The target is a colicin E3-like ribonuclease domain-containing protein from Photorhabdus: MAAQVISSNGMIKDNRLTKLNNRDVYKGKDGYLYALDTQHGRFEQVHPKTGKHQGEVDMGMRPIDNSIDKSGSHDLKVK

The starting binder is an antibody Fv, with residues numbered sequentially along each chain: VH: EVQLQQSGPELVRPGASMKISCKASGYTFTDYYMNWVKQSHGKNLEWIGLIFPLYNAASYNQKFKGKATLTVDKSSSTAYMELLSLTSEDSAVYYCARTDLFYTDEGSFKYWGQGTTLTVSS VL: QAVVTQESALTTSPGETVTLTCRSSTGAVDDDYIVNWVQEKPDHLFTGLIGGTSNRVPGVPARFSGSLIGDKAALTITGAQTEDEAIYFCALDYARVWVFGGGTKLTVL

Co-folded model of the target and the binder:
């Protein structure tokens, strides 16, 4: 499911960010970063410039309401 | 020559719905966000939401959830905003505006449509 | 949710340097935000001036610059010209949401 979503939406694994964060990080064609939440079957959306969590998207790439985590626990290192 | 051409002015009754179009040309429609903005009283701007056409994925200002629905037709390079259950508070000028991608162009609002005036008469 | 506040009006003269500011009710406008500046001229003519807080949009005169000053975002016009008389909006992006400020009417006399 996730692999097909990644492929069909043109998402590309970023090897540098994957290593930096010790988890798979993908670049979307929309200019955001994505990390897979395998437990819930969704993507964490992250700002590519700030590394801040923007919320979650489902497997259709649709934003999930009220899903932002401002605590920093879902942020990604981008530098 | 990027252009965003909006549909013409509308006069509608309270309770109706209406759809504004924004036809894009001069660039690859699916590569950029399309935003919608409301201008009230000739000054105040409110961001309604945006859509990324390639993913058909919309995000909304909480204030406009349930009021606005954003869609695209990729084959005609046209973005649409439907406004529901219209009241006099919805009378405004509405704009589409393209934002560039954050990783290449820092998310600028360079290109705007000409605006669509909506009047909701009682 | 957030309220973005700008000066309602400013007056300057040709050749002067003027700075417009943009503040957020949620706290300092720091590098967790992405700031845009947009110009509105008569008859609803909108154009982007600054994206990414400080990046001038191609074709915008070099006298326009964006920055962060203290807790605010700022648009500085170095050597204002009469054609710069317009309304200027900032827009702040935080967590997939854009919030526009109320706009500053700049008069150049």
């Amino acid at each position: 499911m996730a692999a097909q979503v990644i492929s069909s939406n043109g998402m590309i694994k970023d090897n540098r960010l994957t290593k930096l964060n010790n988890r798979d990080v993908y670049k979307g064609k929309d200019g955001y970063l994505y990390a897979l939440d395998t437990q819930h079957g969704r993507f964490e959306q992250v700002h590519p410039k700030t590394g801040k969590h923007q919320g979650e998207v489902d497997m259709g790439m649709r934003p999930i309401d009220n899903s932002i985590d401002k605590s920093g626990s879902h942020d990604l290192k981008v530098k | 020559e990027v252009q965003l051409q909006q549909s013409g002015p509308e006069l509608v009754r309270p309770g109706a719905s209406m759809k504004i179009s924004c036809k894009a040309s001069g660039y690859t429609f699916t590569d950029y966000y399309m935003n919608w903005v409301k201008q009230s009283h000739g000054k105040n701007l409110e961001w309604i939401g945006l859509i990324f056409p390639l993913y058909n994925a919309a995000s909304y200002n909480q204030k406009f959830k349930g009021k606005a629905t954003l869609t695209v037709d990729k084959s005609s390079s046209t973005a649409y905003m439907e406004l529901l259950s219209l009241t006099s508070e919805d009378s405004a000028v509405y704009y589409c505006a393209r934002t560039d991608l954050f990783y290449t162009d820092e998310g600028s609002f360079k290109y705007w449509g000409q605006g669509t005036t909506l009047t909701v008469s009682s | 949710q957030a309220v973005v506040t700008q000066e309602s009006a400013l007056t300057t003269s040709p050749g002067e340097t003027v700075t417009l500011t943009c503040r957020s009710s949620t706290g300092a406008v720091d590098d967790d935000y992405i700031v845009n500046w947009v110009q509105e001229k008569p008859d609803h003519l909108f154009t982007g001036l600054i994206g990414g807080t400080s990046n001038r949009v191609p074709g915008v005169p070099a006298r326009f610059s964006g920055s962060l000053i203290g807790d605010k975002a700022a648009l500085t016009i170095t050597g204002a010209q009469t054609e710069d008389e317009a309304i200027y909006f900032c827009a702040l992006d935080y967590a997939r949401v854009w919030v526009f400020g109320g706009g500053t009417k700049l008069t150049v006399l």

The site is mostly loops and strands. The heavy chain meets the target's Lys29–Tyr32 stretch and Met61, the light chain reaches target Gln45, Lys52–Glu56 and Ile68, and both approach the target's His47 loop. Nothing here was measured: every structure and outcome comes from computational prediction.

## Heavy-chain 59, light-chain 93

What's the verdict on heavy-chain Ser59→Arg + light-chain Asp93→His? Favorable: predicted binding is stronger, and both mutations carry forward.

In CDR-H2, the longer arginine rests against target Pro63, which serine only grazed. In CDR-L3, the histidine trades a faint contact with target His47 for one with Tyr32. The added packing may help, but neither mutation can take sole credit.

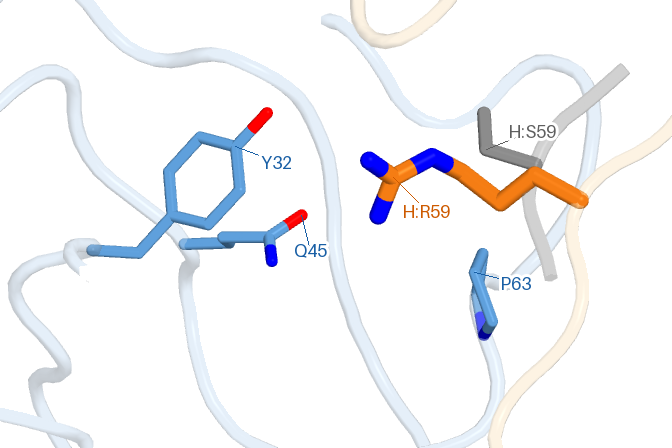
Heavy-chain Ser59→Arg near target Tyr32, Gln45 and Pro63, with the old side chain gray, the new one orange and target residues blue. Only one of the repeated predictions is pictured each time, with dashes for its possible hydrogen bonds; the text goes by what most predictions agree on, which may be fewer bonds.

## Heavy-chain 101 and 103, light-chain 96

Should heavy-chain Leu101→Pro + Tyr103→Leu + light-chain Arg96→Phe bind worse than the best design so far? Yes, far worse, the model predicts.

Light-chain Arg96, in CDR-L3, hydrogen-bonds to target Gln45 and the backbone of Gln54 and Glu56. Phenylalanine lies against target Tyr32 and Gln45 but cannot supply those bonds. In CDR-H3, the proline still touches target Asp30, while Leu103 loses the tyrosine's contacts with target Tyr32 and His47. Either loop could be responsible.

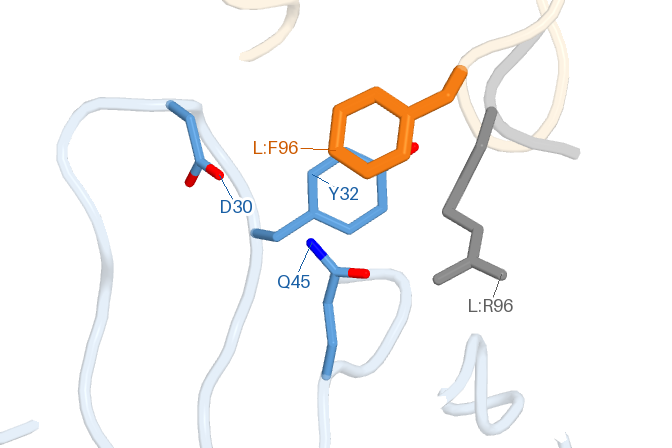
Light-chain Arg96→Phe near target Asp30, Tyr32 and Gln45, with the old binder laid onto the new pose.

## Heavy-chain 102 and 103

Up, down or flat: where does heavy-chain Phe102→Lys + Tyr103→Pro take predicted binding? Down, sharply.

These CDR-H3 rings together covered target Gly31, Tyr32, His47 and Pro48. Their replacements merely brush target Gly31 and Lys49, and heavy-chain Tyr33 and Leu101 stop packing against target Asp30. Removing both rings probably leaves too little surface against this patch.

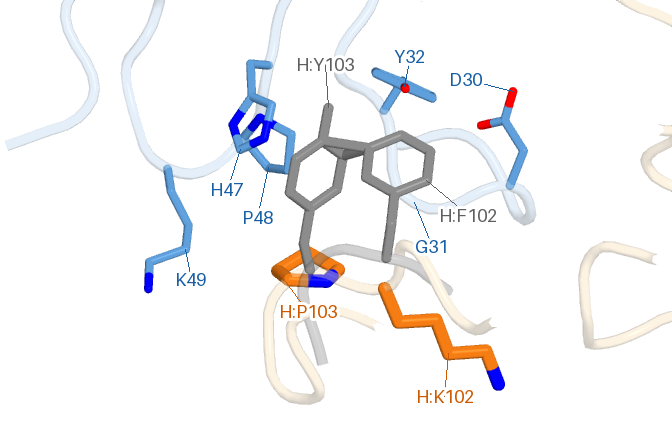
Heavy-chain Phe102→Lys + Tyr103→Pro near target Asp30–Tyr32 and His47–Lys49.

## Heavy-chain 103, light-chain 96

Does heavy-chain Tyr103→Pro + light-chain Arg96→Phe favor binding or disfavor it? The prediction strongly disfavors it.

The model cannot place this binder reliably, so there are no new contacts to read. Losing the tyrosine's packing and the arginine's hydrogen bonds together is a plausible cause.

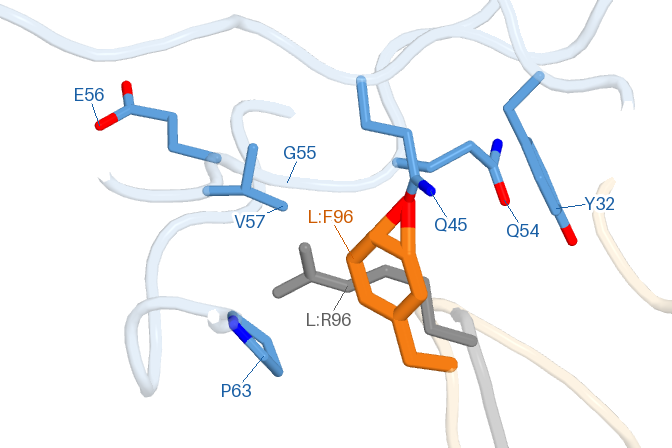
Light-chain Arg96→Phe near target Tyr32, Gln45, Gln54–Val57 and Pro63.

## Light-chain 96

Does light-chain Arg96→Leu cost anything? Yes, predicted binding weakens.

Leucine finds packing against target Tyr32, Gln54 and Ile68, but the bonds to Gln45 and the target backbone disappear. This single mutation suggests that hydrophobic contact cannot replace arginine's hydrogen-bond donors here.

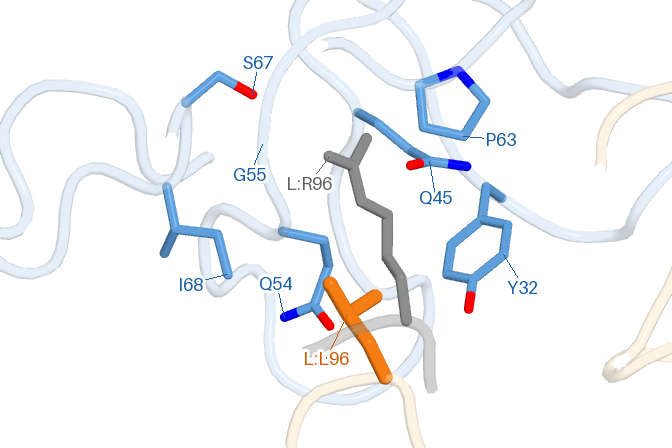
Light-chain Arg96→Leu near target Tyr32, Gln45, Gln54 and Ile68.

## Light-chain 95

How does the verdict fall on light-chain Ala95→Leu? Favorably: computed binding improves, and the leucine stays.

Alanine hardly reached target Gln54 and Ile68. Leucine extends from CDR-L3 to pack against Ile68, and pairing these hydrophobic side chains probably explains the gain.

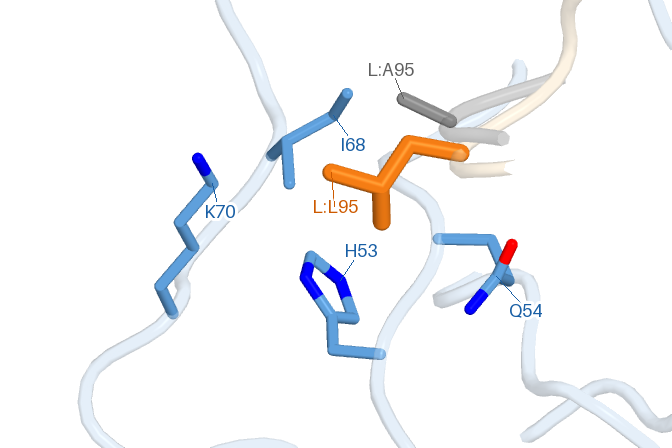
Light-chain Ala95→Leu near target His53, Gln54, Ile68 and Lys70.

## Heavy-chain 52

Would heavy-chain Phe52→Asn bind worse than the best design so far? Yes, it is predicted to bind much worse.

The CDR-H2 ring lay against target Lys29 and Asp30. With a small, polar asparagine, no dependable pose emerges. Although those target residues are charged, they seem to want a broad surface to rest on.

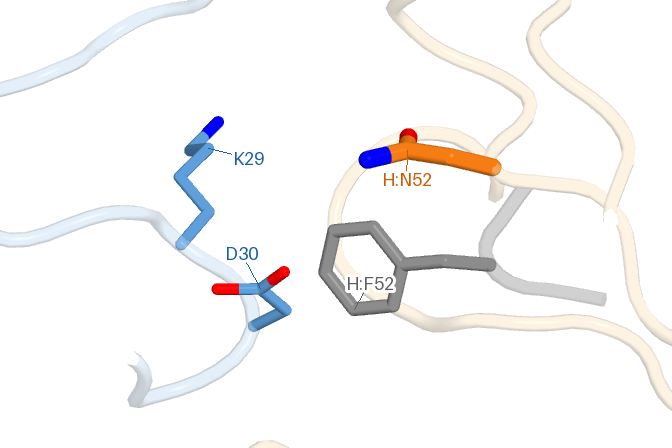
Heavy-chain Phe52→Asn near target Lys29 and Asp30.

## Heavy-chain 55 and 101, light-chain 95

Does heavy-chain Tyr55→Val + Leu101→Phe + light-chain Leu95→Met send binding up, down or nowhere? Far down, in the model.

Heavy-chain Tyr55, in CDR-H2, hydrogen-bonded to the backbone of target Asn9 and Lys29. Valine still touches target Asn9 and Met61 but loses those bonds and the packing against Lys29 and Asp30. The new phenylalanine contacts that pair instead of target Tyr32, and methionine retains target Ile68. The missing tyrosine is a suspect, though not isolated here.

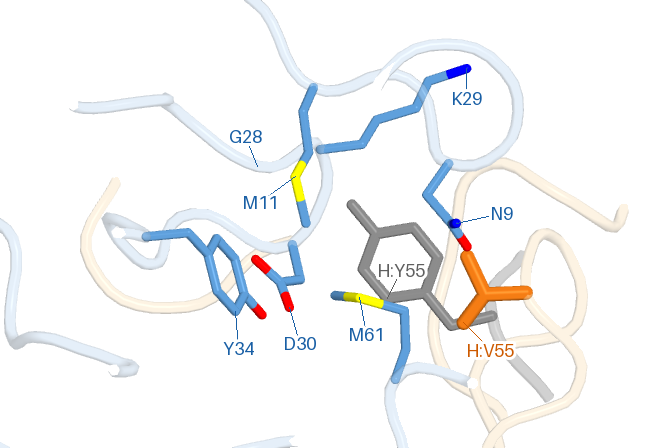
Heavy-chain Tyr55→Val near target Asn9, Lys29, Asp30 and Met61.

## Heavy-chain 55

Is binding favored or disfavored by heavy-chain Tyr55→Thr? Heavily disfavored, according to the prediction.

Like valine, threonine keeps only target Asn9 and Met61. It has a hydroxyl, but apparently lacks the reach to make tyrosine's backbone bonds.

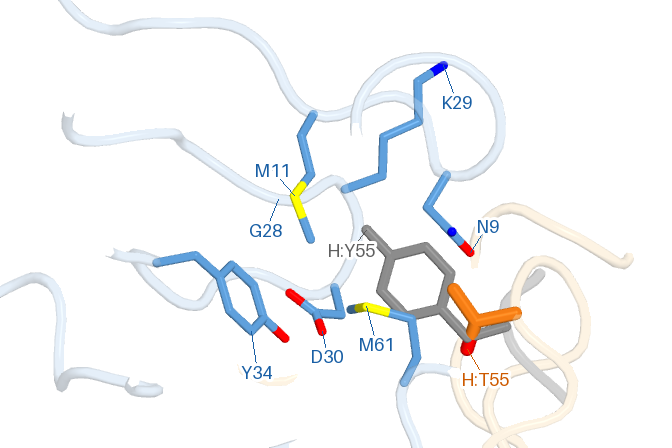
Heavy-chain Tyr55→Thr near target Asn9, Lys29, Asp30 and Met61.

## Heavy-chain 59, 101 and 102

Is there a price for heavy-chain Arg59→Gly + Leu101→Gln + Phe102→Arg? No, predicted binding roughly holds, and the best design so far stays unchanged.

All three positions lose their contact with target Tyr32, and the new arginine finds no lasting partner. Heavy-chain Tyr33 and Tyr55 gain hydrogen bonds to target Asp30 while each gives up a backbone bond. That may compensate, but the contacts don't fully explain the result.

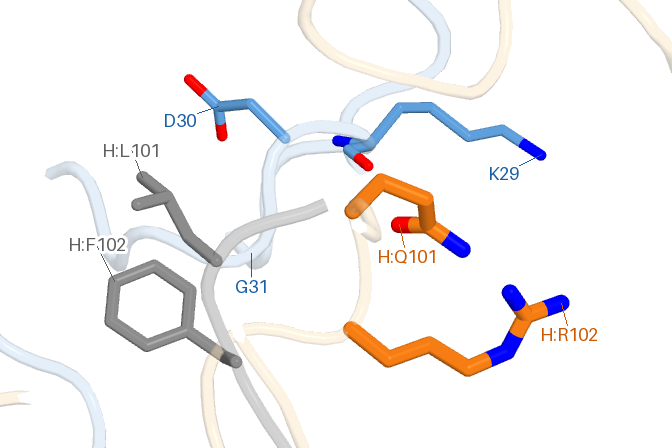
Heavy-chain Leu101→Gln + Phe102→Arg near target Lys29–Gly31, with the old binder laid onto the new pose.

## Heavy-chain 55

What's the verdict on heavy-chain Tyr55→Arg? Unfavorable: much weaker predicted binding.

The model settles on no trustworthy pose. Arginine has the length that threonine lacked, so reach alone seems insufficient. Tyrosine's rigid ring and terminal hydroxyl probably work together.

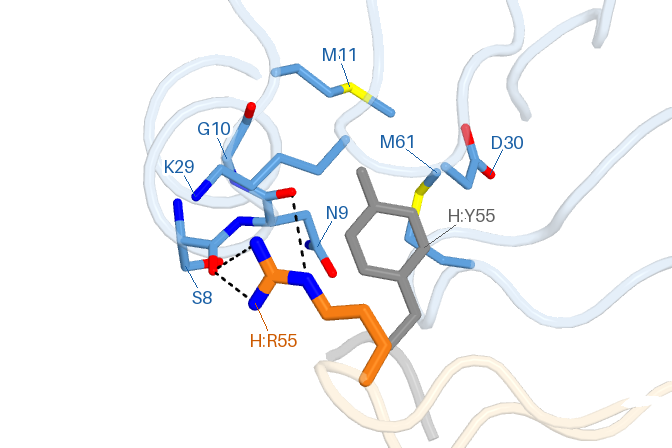
Heavy-chain Tyr55→Arg near target Asn9, Lys29, Asp30 and Met61.

## Heavy-chain 33, light-chain 32 and 96

Should we expect worse binding from heavy-chain Tyr33→Trp + light-chain Asp32→Asn + Arg96→Lys? Yes, the prediction is far worse.

In CDR-H1, tryptophan preserves the bond to the target's Asp30 backbone. In CDR-L1, neutral asparagine loses the salt bridge to target Lys52 and the bond to Thr50. Lysine keeps bonds to target Gln45 and Gln54, but not arginine's bonds to the Gln54, Glu56 and Ile64 backbone. The light-chain losses look the likelier cause.

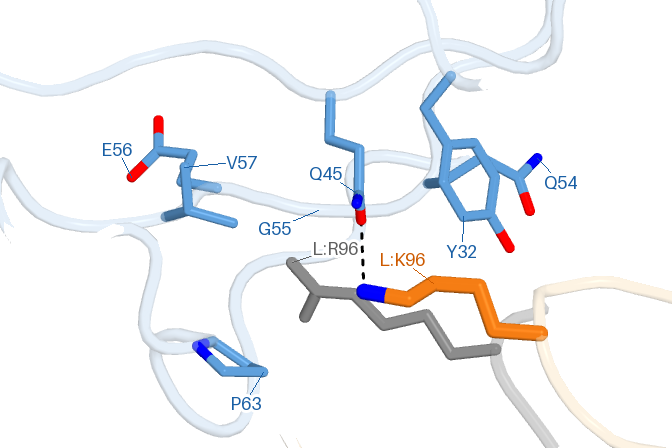
Light-chain Arg96→Lys near target Tyr32, Gln45, Gln54–Val57 and Pro63.

## Heavy-chain 54 and 55

Up, down or flat for heavy-chain Leu54→Trp + Tyr55→Lys? Predicted binding goes steeply down.

Both original residues leaned on target Lys29, and without them the pose is uncertain. This fits the other tyrosine replacements, leaving the tryptophan's own effect unknown.

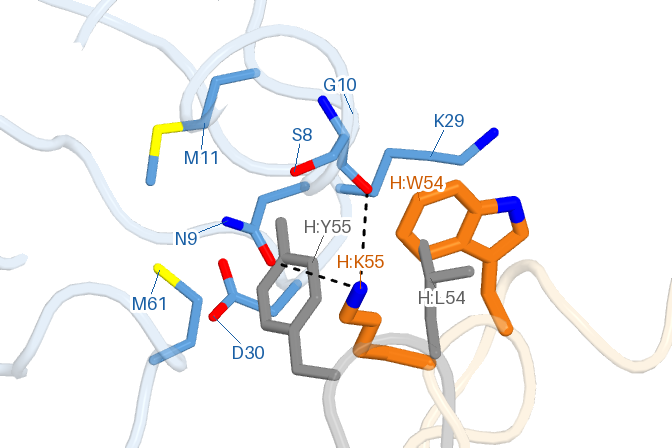
Heavy-chain Leu54→Trp + Tyr55→Lys near target Asn9, Lys29, Asp30 and Met61.

## Heavy-chain 104, light-chain 31 and 94

Does heavy-chain Thr104→Ser + light-chain Asp31→Glu + Tyr94→His favor or disfavor binding? The model favors it, and all three mutations carry forward.

Their own contacts don't explain why. The CDR-L1 glutamate only skims target His47 and Thr50, as aspartate did, and the other positions have no steady contact before or after. The effect may be indirect: heavy-chain Tyr55 trades its bond to target Asn9 for bonds to Asp30, and heavy-chain Ala57 now packs against target Met61.

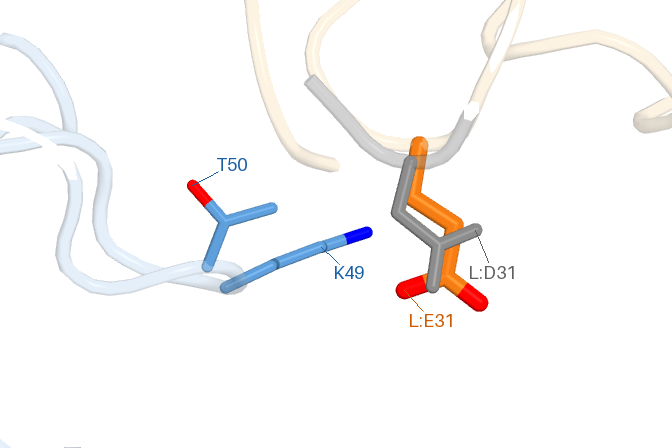
Light-chain Asp31→Glu near target Lys49 and Thr50.

## Heavy-chain 33, 52 and 55

Do we lose binding with heavy-chain Tyr33→Ile + Phe52→Asp + Tyr55→Gln? Yes, a great deal, by prediction.

All three rings pressed against target Asp30, and no convincing pose survives their removal. The new aspartate might also repel that residue.

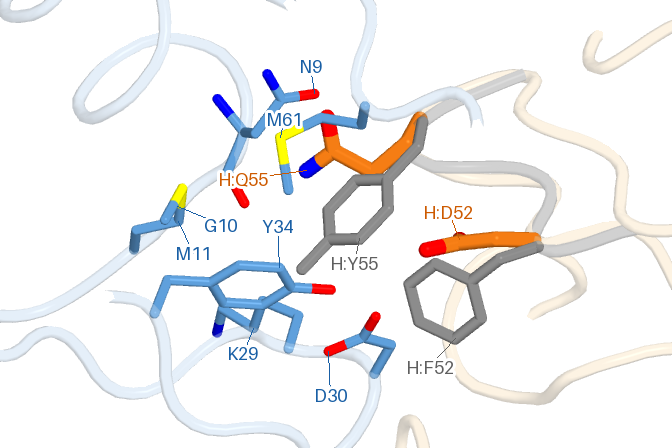
Heavy-chain Phe52→Asp + Tyr55→Gln near target Asn9, Lys29, Asp30 and Met61, with the variant laid onto the earlier design's pose.

## Heavy-chain 57, light-chain 32 and 95

What's the verdict on heavy-chain Ala57→Phe + light-chain Asp32→Tyr + Leu95→Gln? Unfavorable: computed binding is far weaker.

The pose shifts. In CDR-H2, phenylalanine contacts target Asp30 instead of Met61 and Arg62. The new tyrosine reaches target Lys70 and Asp75 but forfeits the Lys52 salt bridge, while glutamine still touches target Ile68. Heavy-chain Tyr55 loses its bonds to the target backbone, suggesting that the added bulk dislodges the existing fit.

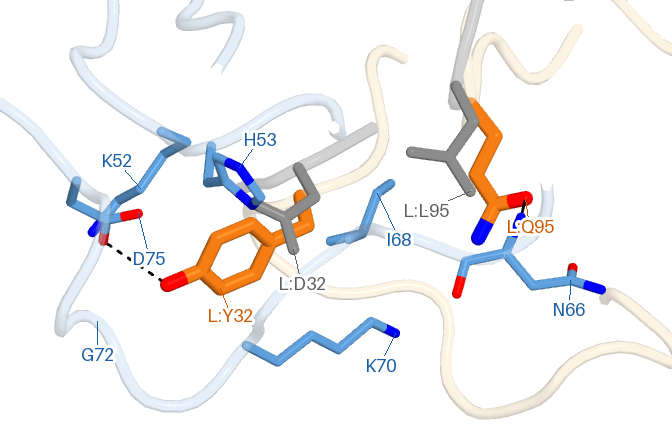
Light-chain Asp32→Tyr + Leu95→Gln near target Lys52, Ile68, Lys70 and Asp75, with the old binder laid onto the new pose.

## What this target wants

The best design overall combines heavy-chain Ser59→Arg + Thr104→Ser with light-chain Asp31→Glu + Asp93→His + Tyr94→His + Ala95→Leu. It is predicted to bind far better than the start, with a confidently modelled interface.

Its sequence is: VH: EVQLQQSGPELVRPGASMKISCKASGYTFTDYYMNWVKQSHGKNLEWIGLIFPLYNAARYNQKFKGKATLTVDKSSSTAYMELLSLTSEDSAVYYCARTDLFYSDEGSFKYWGQGTTLTVSS VL: QAVVTQESALTTSPGETVTLTCRSSTGAVDEDYIVNWVQEKPDHLFTGLIGGTSNRVPGVPARFSGSLIGDKAALTITGAQTEDEAIYFCALHHLRVWVFGGGTKLTVL

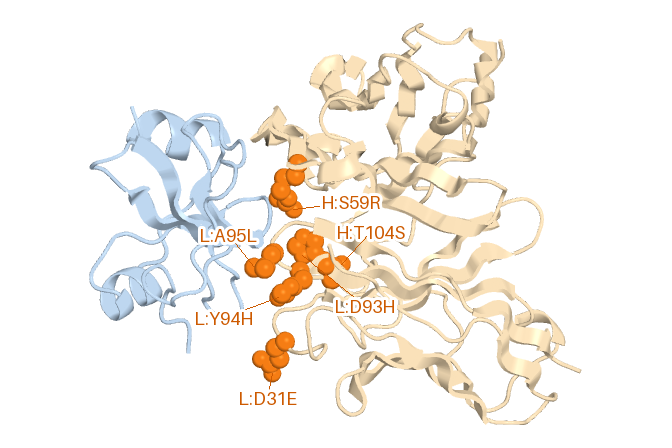
The final complex, with the target pale blue, the binder pale orange and side chains that differ from the start as orange spheres.

The predictions favor aromatic rings around target Lys29 and Asp30, especially heavy-chain Phe52 and Tyr55, whose hydroxyl can bond to the target backbone. On the light chain, they favor Arg96 for hydrogen bonds to target Gln45 and the nearby backbone, and hydrophobic Leu95 against target Ile68.

Evidence is less direct for heavy-chain Tyr33 and Tyr103 and for the salt bridge from light-chain Asp32 to target Lys52, since these only changed alongside other mutations. Heavy-chain 59, 101 and 102 appear more tolerant, at least in one combination.

The predictions argue against small polar residues at heavy-chain 52, short or positively charged ones at heavy-chain 55, hydrophobic replacements for light-chain Arg96, and new contacts bought by giving up hydrogen bonds to the target's backbone.